# A nanobody against a sponge death domain

An asparagine on one of the target's helices faces the starting nanobody's CDR2 loop, which meets it with side-chain and backbone hydrogen bonds. Next to it lies a leucine, and a neighboring helix presents arginines to CDR3. The target is a death domain-containing protein from the sponge Amphimedon queenslandica. All structures here are computed, and every statement about binding comes from a prediction for the interface, not from a measurement.

Target sequence: MPNPELLMKKVPLQRDLLRLFNGQSDQWQTIGTGLGVSHSDLMPLPGQALNNLGMIFDRWLKAYKNVTWKAICNLCEDWDQLGQSKAKVAKFLESDRAHEEYGTKPDFDG

Starting nanobody: EVQLVESGGGLVQAGGSLRLSCVASGITISDNLMAWYRQPPGNERDWVATIFKGGTNYADSVKGRFTVSRDNAKNTLYLQMNSLEPEDTATYYCWDFRDDIWGQGTLVTVSS

In silico complex, binder last:
């Protein structure tokens, strides 16, 4: 049986989060609120959404409070407008790349 | 293909300044989100700064001290680091968002 809890307990890399959420970077304020991250100092200017999203993920990861892929999945479940990101996250977490990068590939658990 | 080469690292005293460069080939940096990350000894890579179109953002720990910029004619990304502290000691990497490609890194050591 696959062990999805091993990947769900892993800490996401900020670059993976940026690439997966890029298509909904305009939702950066919603994402920040959903992750409990301060973003009131970030400017809502055209062209800045992806930059602001990067800041939000960095602040979240540095908060050291349940910073896991499970929390990202819960975020996408809790906010209906994140459906595109939910789909991309689900696909990534089932990919060979994710299991190699985070060390959850079943072949090595034997 | 896409290649990123960082340079400009070295040993510097606390309070000093350094300017890092990242020369890109195979992409046009002005069309792409570019970032600086750093990896302190024994730690994970931490995000430092991004530049995309007309905007920049910085990690809270470097805001006001570091400035990211680019020179489109030279296809080169820069990181100006001022008021350096020992905690800034790390290997600094540039990152290409579009292709998920890193440079080799350049070491910055800040002595107290």
């Amino acid at each position: 049986m696959p062990n999805p809890e091993l990947l769900m307990k892993k800490v996401p890399l900020q670059r993976d989060l940026l690439r997966l959420f890029n298509g909904q970077s305009d939702q950066w304020q919603t994402i920040g609120t959903g992750l409990g991250v301060s973003h009131s100092d970030l400017m809502p200017l055209p062209g800045q959404a992806l930059n602001n999203l990067g800041m939000i993920f960095d602040r979240w990861l540095k908060a050291y409070k349940n910073v896991t892929w499970k929390a990202i999945c819960n975020l996408c479940e809790d906010w209906d407008q994140l459906g595109q990101s939910k789909a991309k996250v689900a696909k990534f977490l089932e990919s060979d790349r994710a299991h190699e990068e985070y060390g959850t590939k079943p072949d090595f658990d034997g | 293909e896409v290649q990123l080469v960082e340079s400009g690292g070295g040993l510097v005293q606390a309070g000093g300044s350094l300017r890092l460069s990242c020369v890109a080939s195979g992409i046009t940096i002005s069309d792409n989100l570019m970032a600086w990350y750093r990896q302190p000894p024994g730690n994970e890579r931490d995000w430092v700064a991004t530049i995309f179109k007309g905007g920049t953002n910085y990690a809270d720990s470097v805001k006001g001290r570091f400035t990211v910029s680019r020179d489109n004619a030279k296809n080169t990304l820069y990181l100006q680091m001022n008021s350096l502290e020992p905690e800034d000691t790390a290997t600094y990497y540039c990152w290409d968002f579009r292709d998920d490609i890193w440079g080799q890194g350049t070491l910055v050591t800040v002595s107290s």

Numbering is sequential along each chain and follows no antibody scheme. Target residues are labeled as such, and all others belong to the nanobody. Each variant is made from, and compared with, the template, meaning the best design so far.

## CDR1 and CDR2 near target Leu50 and Asn51

Variant 1 is Leu33Arg+Ala59Asp. Leu33, in CDR1, rests against target Leu50, while Ala59, in CDR2, only grazes target Asp58 and Lys62. Predicted affinity falls, and the template stays. The variant has no reliable modelled pose. Arginine may be a poor partner for an aliphatic side chain, and the new aspartate could be repelled by target Asp58.

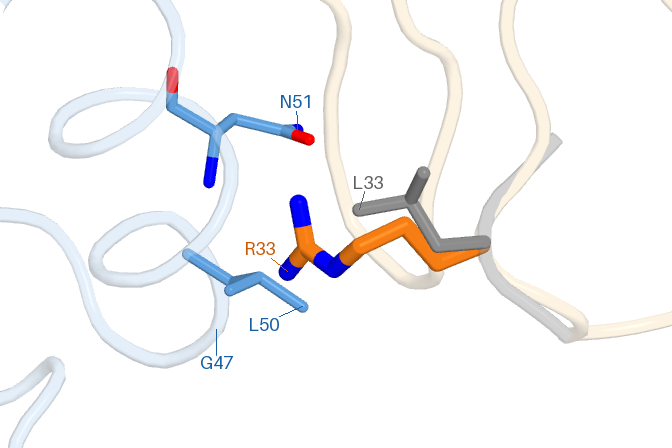
Leu33Arg, laid onto the template's pose near target Gly47, Leu50 and Asn51, with the old side chain gray, the new one orange and target residues blue. Here and below, any dashes link polar atoms that lie close in one sampled model; the description keeps to bonds found in a majority of the models.

Variant 2, Thr50Ile+Gly54Phe, changes a threonine that hydrogen-bonds to target Asn51 and a glycine with no consistent target contact. It underperforms in silico and is dropped. Its placement is uncertain, but isoleucine lacks the hydroxyl for that bond, and phenylalanine could restrict the CDR2 turn.

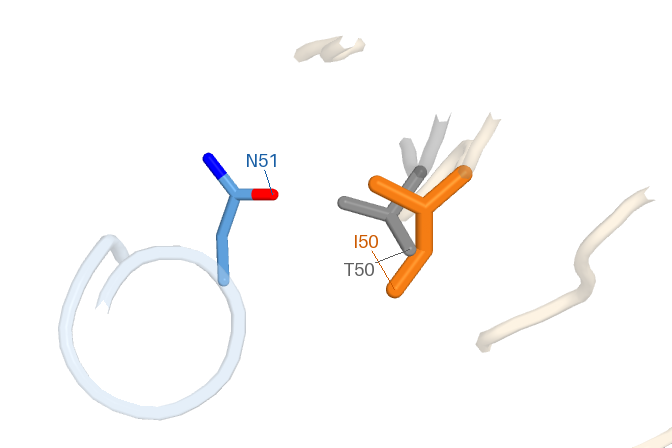
Thr50Ile beside target Asn51.

Variant 3 carries Thr56Met+Tyr58Asn, both at the margin of the interface: Thr56 brushes target Gln48 and Asn51, and Tyr58 brushes target Met55. Predicted binding is improved, and both mutations enter the template. The new side chains remain marginal, but Asn57, between them, now packs against target Met55. The pair may help indirectly by adjusting how that asparagine sits.

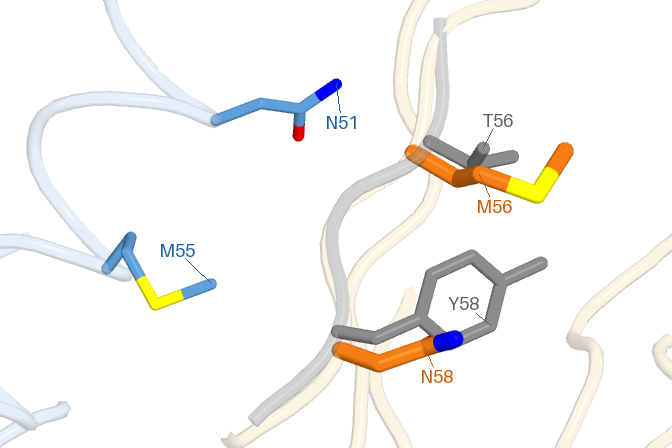
Thr56Met+Tyr58Asn with target Asn51 and Met55.

## The CDR3 patch and the CDR2 turn

Variant 4 is Asn58Val+Phe97Leu. Asn58 hardly reaches target Met55. Phe97, in CDR3, lies against target Leu18, Arg19, Asn22 and Leu50, and its backbone hydrogen-bonds to that arginine. Predicted affinity rises, making this the template. Leu97 retains these contacts except the one with target Leu50, Val58 stays peripheral, and the Met56 backbone gains a hydrogen bond to target Gln48. Valine favors β-strands and may steady the end of CDR2, although neither mutation can be credited alone.

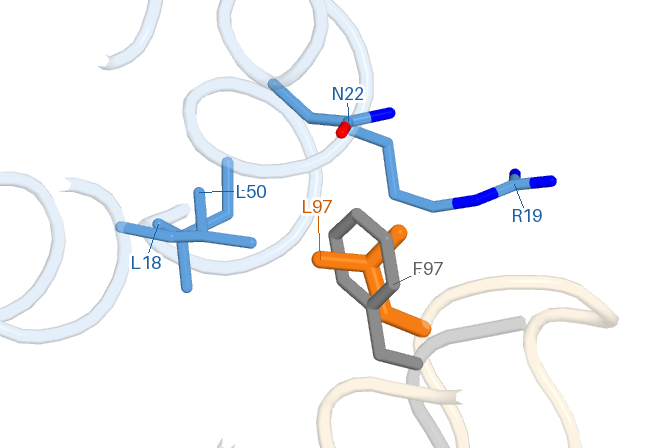
Phe97Leu with target Leu18, Arg19, Asn22 and Leu50.

In variant 5, Leu33Val+Trp95Tyr shrinks both the leucine on target Leu50 and the CDR3 tryptophan lying against target Arg15 and Arg19. Predicted binding is reduced, so neither mutation is kept. The nanobody adopts a different pose, in which Val33 touches target Leu50 and Asn51 and Tyr95 has no lasting contact. The broad indole may be a better platform for the arginines than a single ring.

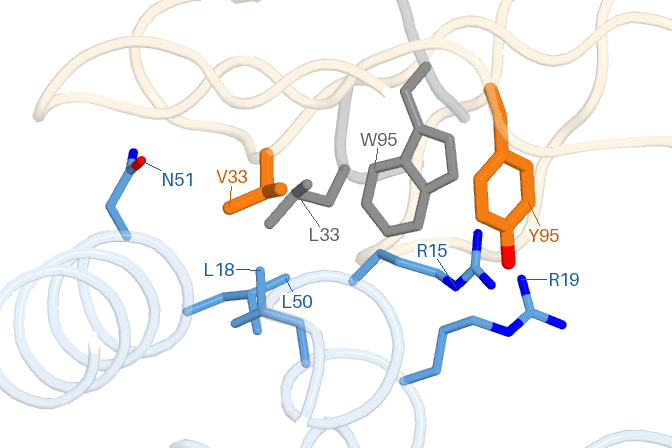
Leu33Val+Trp95Tyr with target Arg15, Leu18, Arg19, Leu50 and Asn51.

Variant 6 combines Gly55Tyr+Asp100Pro. The Gly55 backbone hydrogen-bonds to target Asn51, and in this template Asp100 lies against target Arg19 and forms a salt bridge with it. Predicted affinity falls sharply, and the variant is discarded. No dependable pose emerges. Tyrosine may disturb a turn suited to glycine, while proline removes a negative charge and constrains the CDR3 backbone.

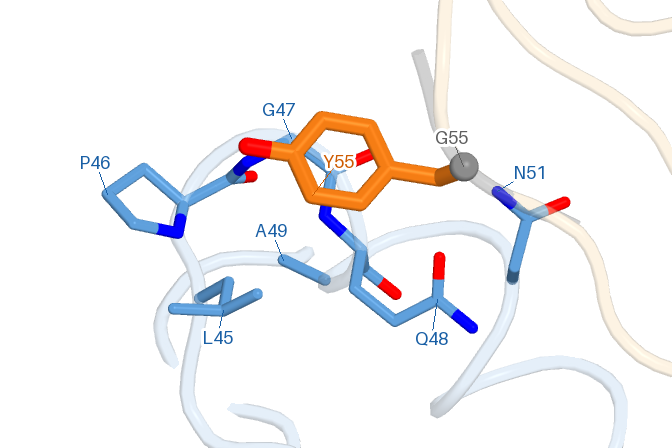
Gly55Tyr, overlaid on the template's pose near target Leu45, Gly47, Gln48 and Asn51.

Variant 7 is Met56Thr+Asn57Asp. Met56 bonds through its backbone to target Gln48. Asn57 hydrogen-bonds to the target's Asn51 backbone and to its Asn52, and packs against target Asn51 and Met55. The variant underperforms badly in silico, leaving the template in place. It cannot be positioned with confidence. Aspartate has asparagine's shape but lacks the amide donor, a likely problem opposite a backbone carbonyl; undoing Thr56Met may also contribute.

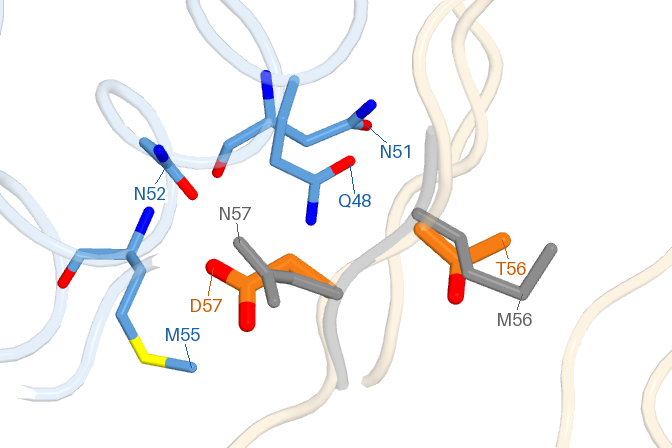
Met56Thr+Asn57Asp, overlaid on the template's pose with target Gln48, Asn51, Asn52 and Met55.

Variant 8, Met56Ala+Leu97Val, shortens the residue bonded to target Gln48 and the one covering target Leu18, Arg19 and Asn22. Predicted binding is greatly reduced, and the pair is set aside. The modelled arrangement is unreliable. Alanine could still make a backbone bond, so a plausible explanation is that short, β-branched valine covers the CDR3 patch poorly.

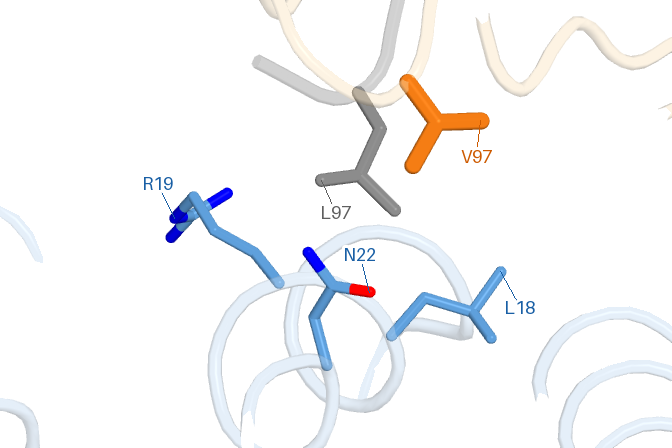
Leu97Val with target Leu18, Arg19 and Asn22.

Variant 9 introduces Leu97Arg+Asp99Asn. Leu97 occupies that same patch, and Asp99 only skims target Arg19. Predicted affinity falls steeply, and the template is retained. With no trustworthy pose, the reason must be inferred from chemistry: both mutations make CDR3 more positive opposite a helix that already displays arginines.

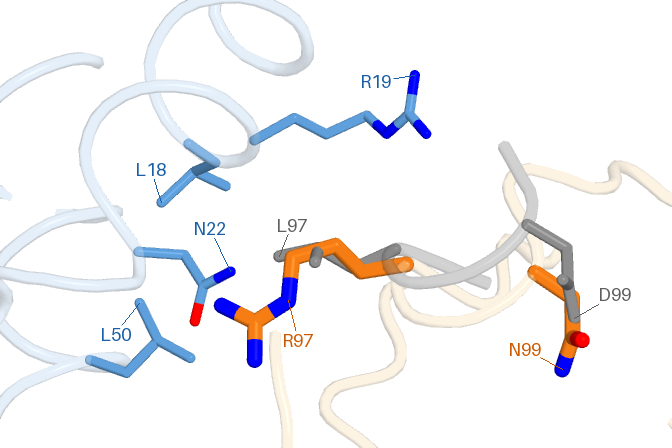
Leu97Arg+Asp99Asn, overlaid on the template's pose with target Leu18, Arg19, Asn22 and Leu50.

## Residues on either side of target Leu50

Variant 10 is Phe52Asn+Leu97Phe. Phe52 packs against target Leu50 and hydrogen-bonds through its backbone to target Asn51, while Leu97 covers target Leu18, Arg19 and Asn22. The variant outperforms the template in silico by a wide margin and replaces it. The nanobody's Asn52 hydrogen-bonds to target Asn51 and to the backbone of target Gly47. The restored Phe97 reaches target Leu50 again, although Arg98 loses a backbone bond to target Arg19. The mutations may be complementary, with the CDR3 ring covering the leucine while CDR2 gains a small polar side chain suited to its surroundings.

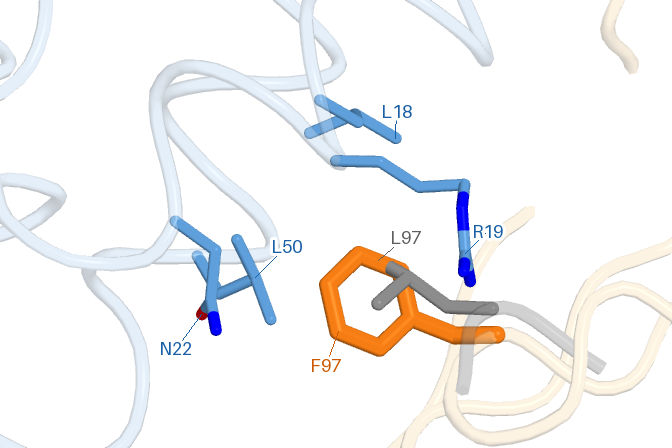
Leu97Phe with target Leu18, Arg19, Asn22 and Leu50.

Variant 11, Phe97Gln+Asp100Trp, replaces that ring and an aspartate that now lies against target Arg19 and pairs with target Arg97. Predicted binding is strongly reduced, so the template stands. The complex is not confidently modelled. Glutamine offers little hydrophobic surface to the target's leucines, and tryptophan cannot form the salt bridge.

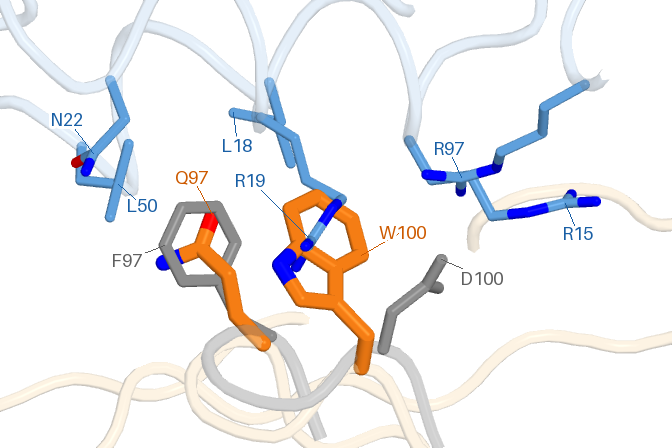
Phe97Gln+Asp100Trp, overlaid on the template's pose with target Arg15, Leu18, Arg19, Leu50 and Arg97.

In variant 12, Gly55Leu+Ala59Met enlarges the glycine bonded to target Asn51 and the alanine at the edge of target Asp58 and Lys62. Predicted affinity falls a long way, and neither mutation is adopted. Leu55 keeps the backbone bond and adds packing on target Leu45, Gly47 and Gln48. Met59 remains peripheral, and Tyr37 gains contact with target Arg15. However, the nanobody's Asn52 loses its bonds to target Gly47 and Asn51, suggesting that added bulk disrupts a polar network worth more than the new packing.

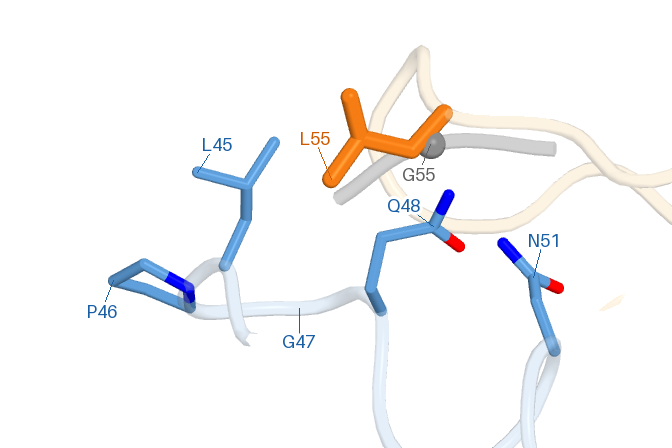
Gly55Leu with target Leu45, Pro46, Gly47, Gln48 and Asn51.

Variant 13 is Leu33Tyr+Phe97Ile. Both original residues touch target Leu50, and Phe97 also covers target Leu18, Arg19 and Asn22. It underperforms in silico and is not carried forward. Tyr33 still meets the leucine, but Ile97 keeps only the backbone bond to target Arg19, and Asn57 loses a hydrogen bond to target Gln48. Framework residues gain contacts, Tyr37 with target Arg15 and Glu44 with target Leu13 and Arg15, the latter a salt bridge. These apparently do not make up for the losses.

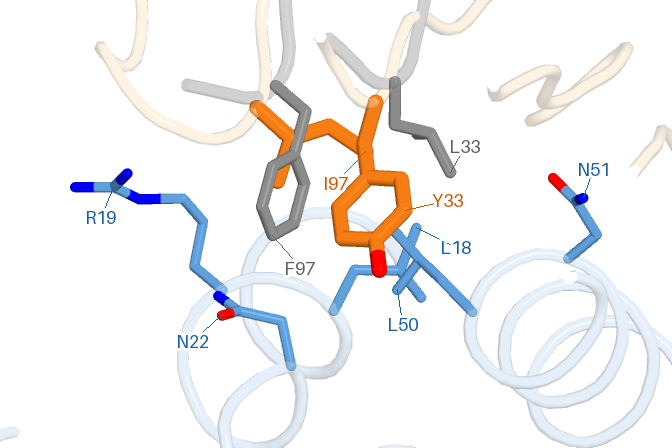
Leu33Tyr+Phe97Ile with target Leu18, Arg19, Asn22, Leu50 and Asn51.

## The rim and the polar contacts

Variant 14, Val58Tyr+Arg98Tyr, alters residues that make only glancing contact, with target Met55 and Arg19 respectively. Predicted binding is much reduced, and the template is unchanged. Tyr58 stays marginal, the Tyr98 backbone bonds to target Arg19, and Asn57 loses its bond to target Gln48. These small shifts do not explain so large a drop, though the direction fits the earlier gains in variants that replaced residue 58.

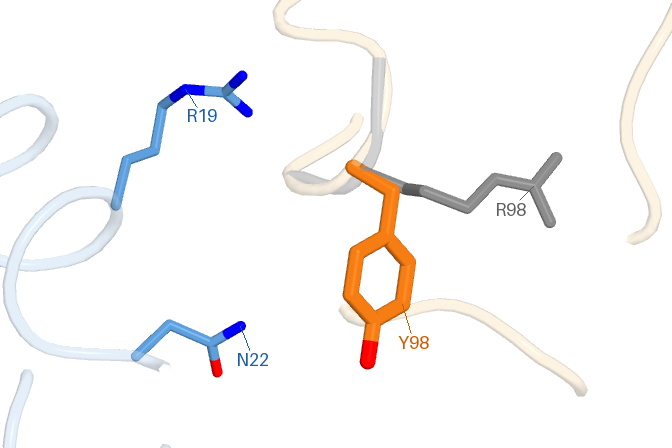
Arg98Tyr with target Arg19 and Asn22.

Variant 15 carries Thr50Arg+Asn57Leu. Both original residues hydrogen-bond to target Asn51, and Asn57 also bonds to target Gln48 and Asn52 and packs against target Met55. The variant underperforms heavily in silico and is dropped. No convincing pose is found. Leucine cannot supply the amide's hydrogen bonds, and arginine is probably too long for the threonine's place.

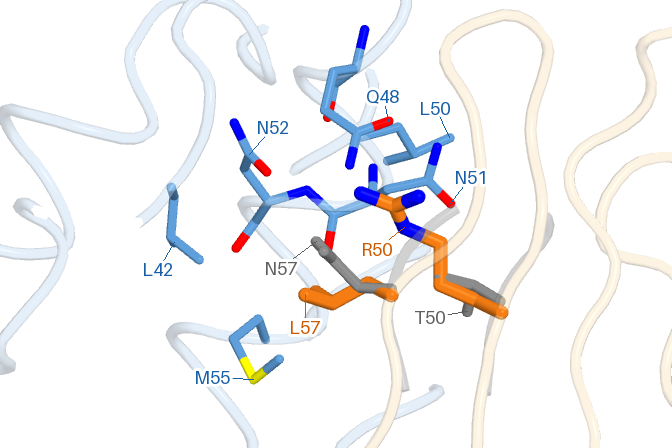
Thr50Arg+Asn57Leu, overlaid on the template's pose with target Gln48, Leu50, Asn51, Asn52 and Met55.

Variant 16 is Arg98Asp+Asp100Ser. Arg98 just reaches target Arg19, while Asp100 lies against it and forms the salt bridge with target Arg97. Predicted affinity falls, and the template is kept. Neither new residue holds a steady contact, and Trp95 no longer packs against target Arg19. CDR3 becomes more negative overall, so the placement of its carboxylate appears to matter more than its net charge.

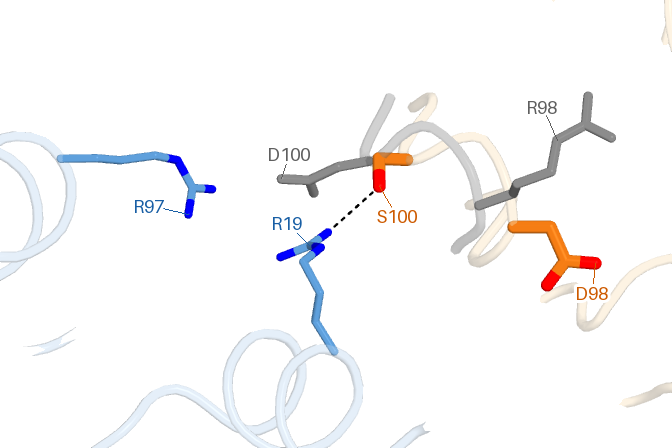
Arg98Asp+Asp100Ser with target Arg19 and Arg97.

Variant 17, Gly55Asp+Asp100Gly, changes the glycine at target Asn51 and the aspartate at target Arg19 and Arg97. Predicted binding is severely reduced, and both mutations are discarded. The pose is uncertain. Either a side chain in the CDR2 turn or the missing CDR3 salt bridge could be responsible, and each reading fits the other variants at these positions.

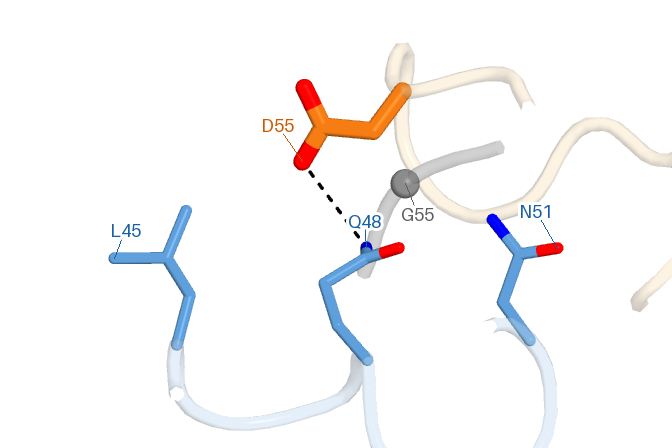
Gly55Asp with target Leu45, Gln48 and Asn51.

## Packing along the arginine-bearing helix

Variant 18 is Ala59Ser+Phe97Ile. Ala59 skims target Asp58 and Lys62, and Phe97 spans target Leu18, Arg19, Asn22 and Leu50. Predicted affinity falls markedly, so the template remains. Ser59 is as peripheral as alanine. As in variant 13, Ile97 retains only its backbone bond, while Tyr37 and Glu44 gain the same framework contacts. This recurrence with a different partner mutation suggests that isoleucine itself fits the patch poorly.

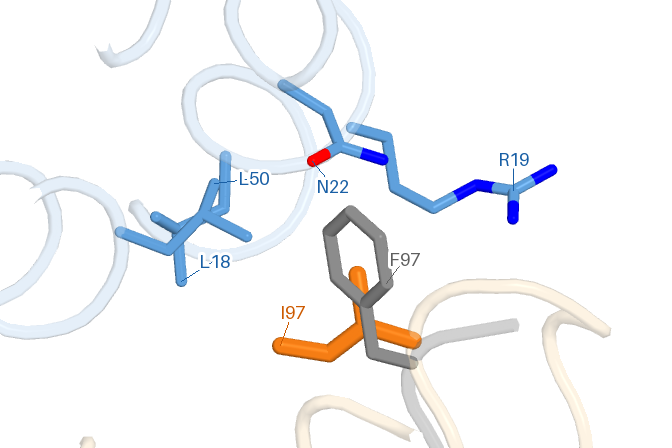
Phe97Ile with target Leu18, Arg19, Asn22 and Leu50.

Variant 19 makes the conservative changes Thr50Ser+Trp95Tyr, at the threonine bonded to target Asn51 and the tryptophan against target Arg15 and Arg19. It underperforms in silico and is not adopted. Ser50 preserves the hydrogen bond, and the Gly55 backbone gains one to target Gln48. Tyr95 packs against target Arg15 but trades packing on target Arg19 for a hydrogen bond. Asn57 loses its bond to target Gln48, and Phe97 its contact with target Asn22. As in variant 5, the smaller ring may support this face less well.

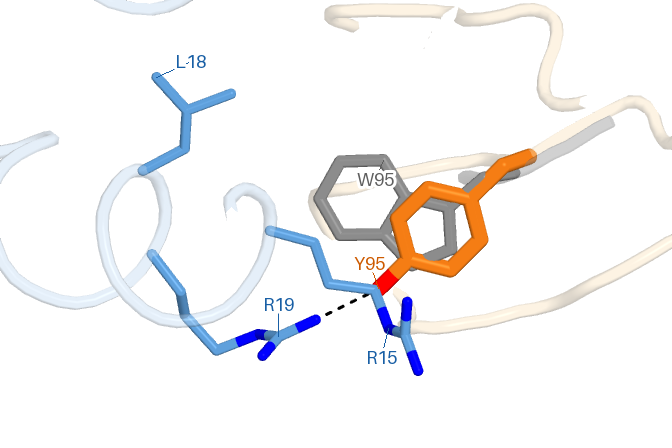
Trp95Tyr with target Arg15, Leu18 and Arg19.

## What the predictions favor

The best design is variant 10, which differs from the start by Phe52Asn+Thr56Met+Tyr58Val. Its predicted binding is greatly improved over the starting nanobody's, and its interface is modelled with confidence.

Final nanobody: EVQLVESGGGLVQAGGSLRLSCVASGITISDNLMAWYRQPPGNERDWVATINKGGMNVADSVKGRFTVSRDNAKNTLYLQMNSLEPEDTATYYCWDFRDDIWGQGTLVTVSS

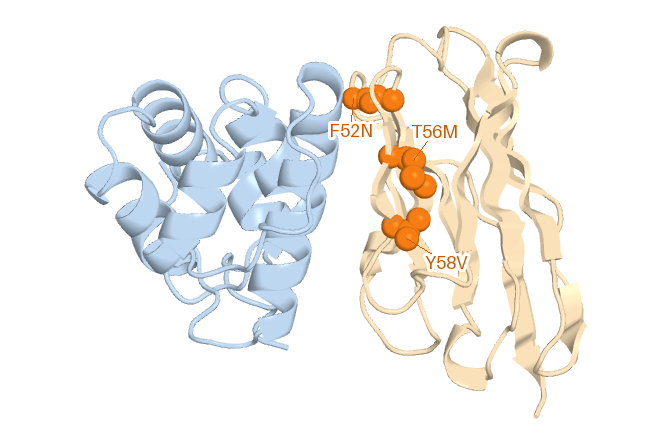
The whole final complex, with the target pale blue, the nanobody pale orange and side chains that differ from the start as orange spheres.

Because mutations come in pairs, the preferences at single positions are inferences. Around target Asn51, the predictions favor compact, neutral hydrogen-bonding residues in CDR2: threonine at 50 and asparagine at 52 and 57, with glycine at 55. Methionine at 56 and valine at 58 accompany predicted gains despite little side-chain contact, perhaps by supporting the loop.

The neighboring surface calls for hydrophobic and aromatic side chains. Leu33 meets target Leu50, Trp95 lies against target Arg15 and Arg19, and Phe97 bridges target Leu18 and Leu50. Leucine is also tolerated at 97, though with less reach. Asp100 supplies a carboxylate for the target's arginines. The framework contributes contacts that no variant mutates, including Tyr37 with target Gln14, Trp47 with target Gln14, Met55 and Asp58, and Asp60 with target Arg59.

The predictions argue against adding a side chain at 55, losing the amide at 57, shrinking the ring at 95, placing β-branched or polar residues at 97, or removing the charge at 100. Extra contacts at the rim do not appear to compensate when the CDR2 hydrogen bonds or the CDR3 packing are lost.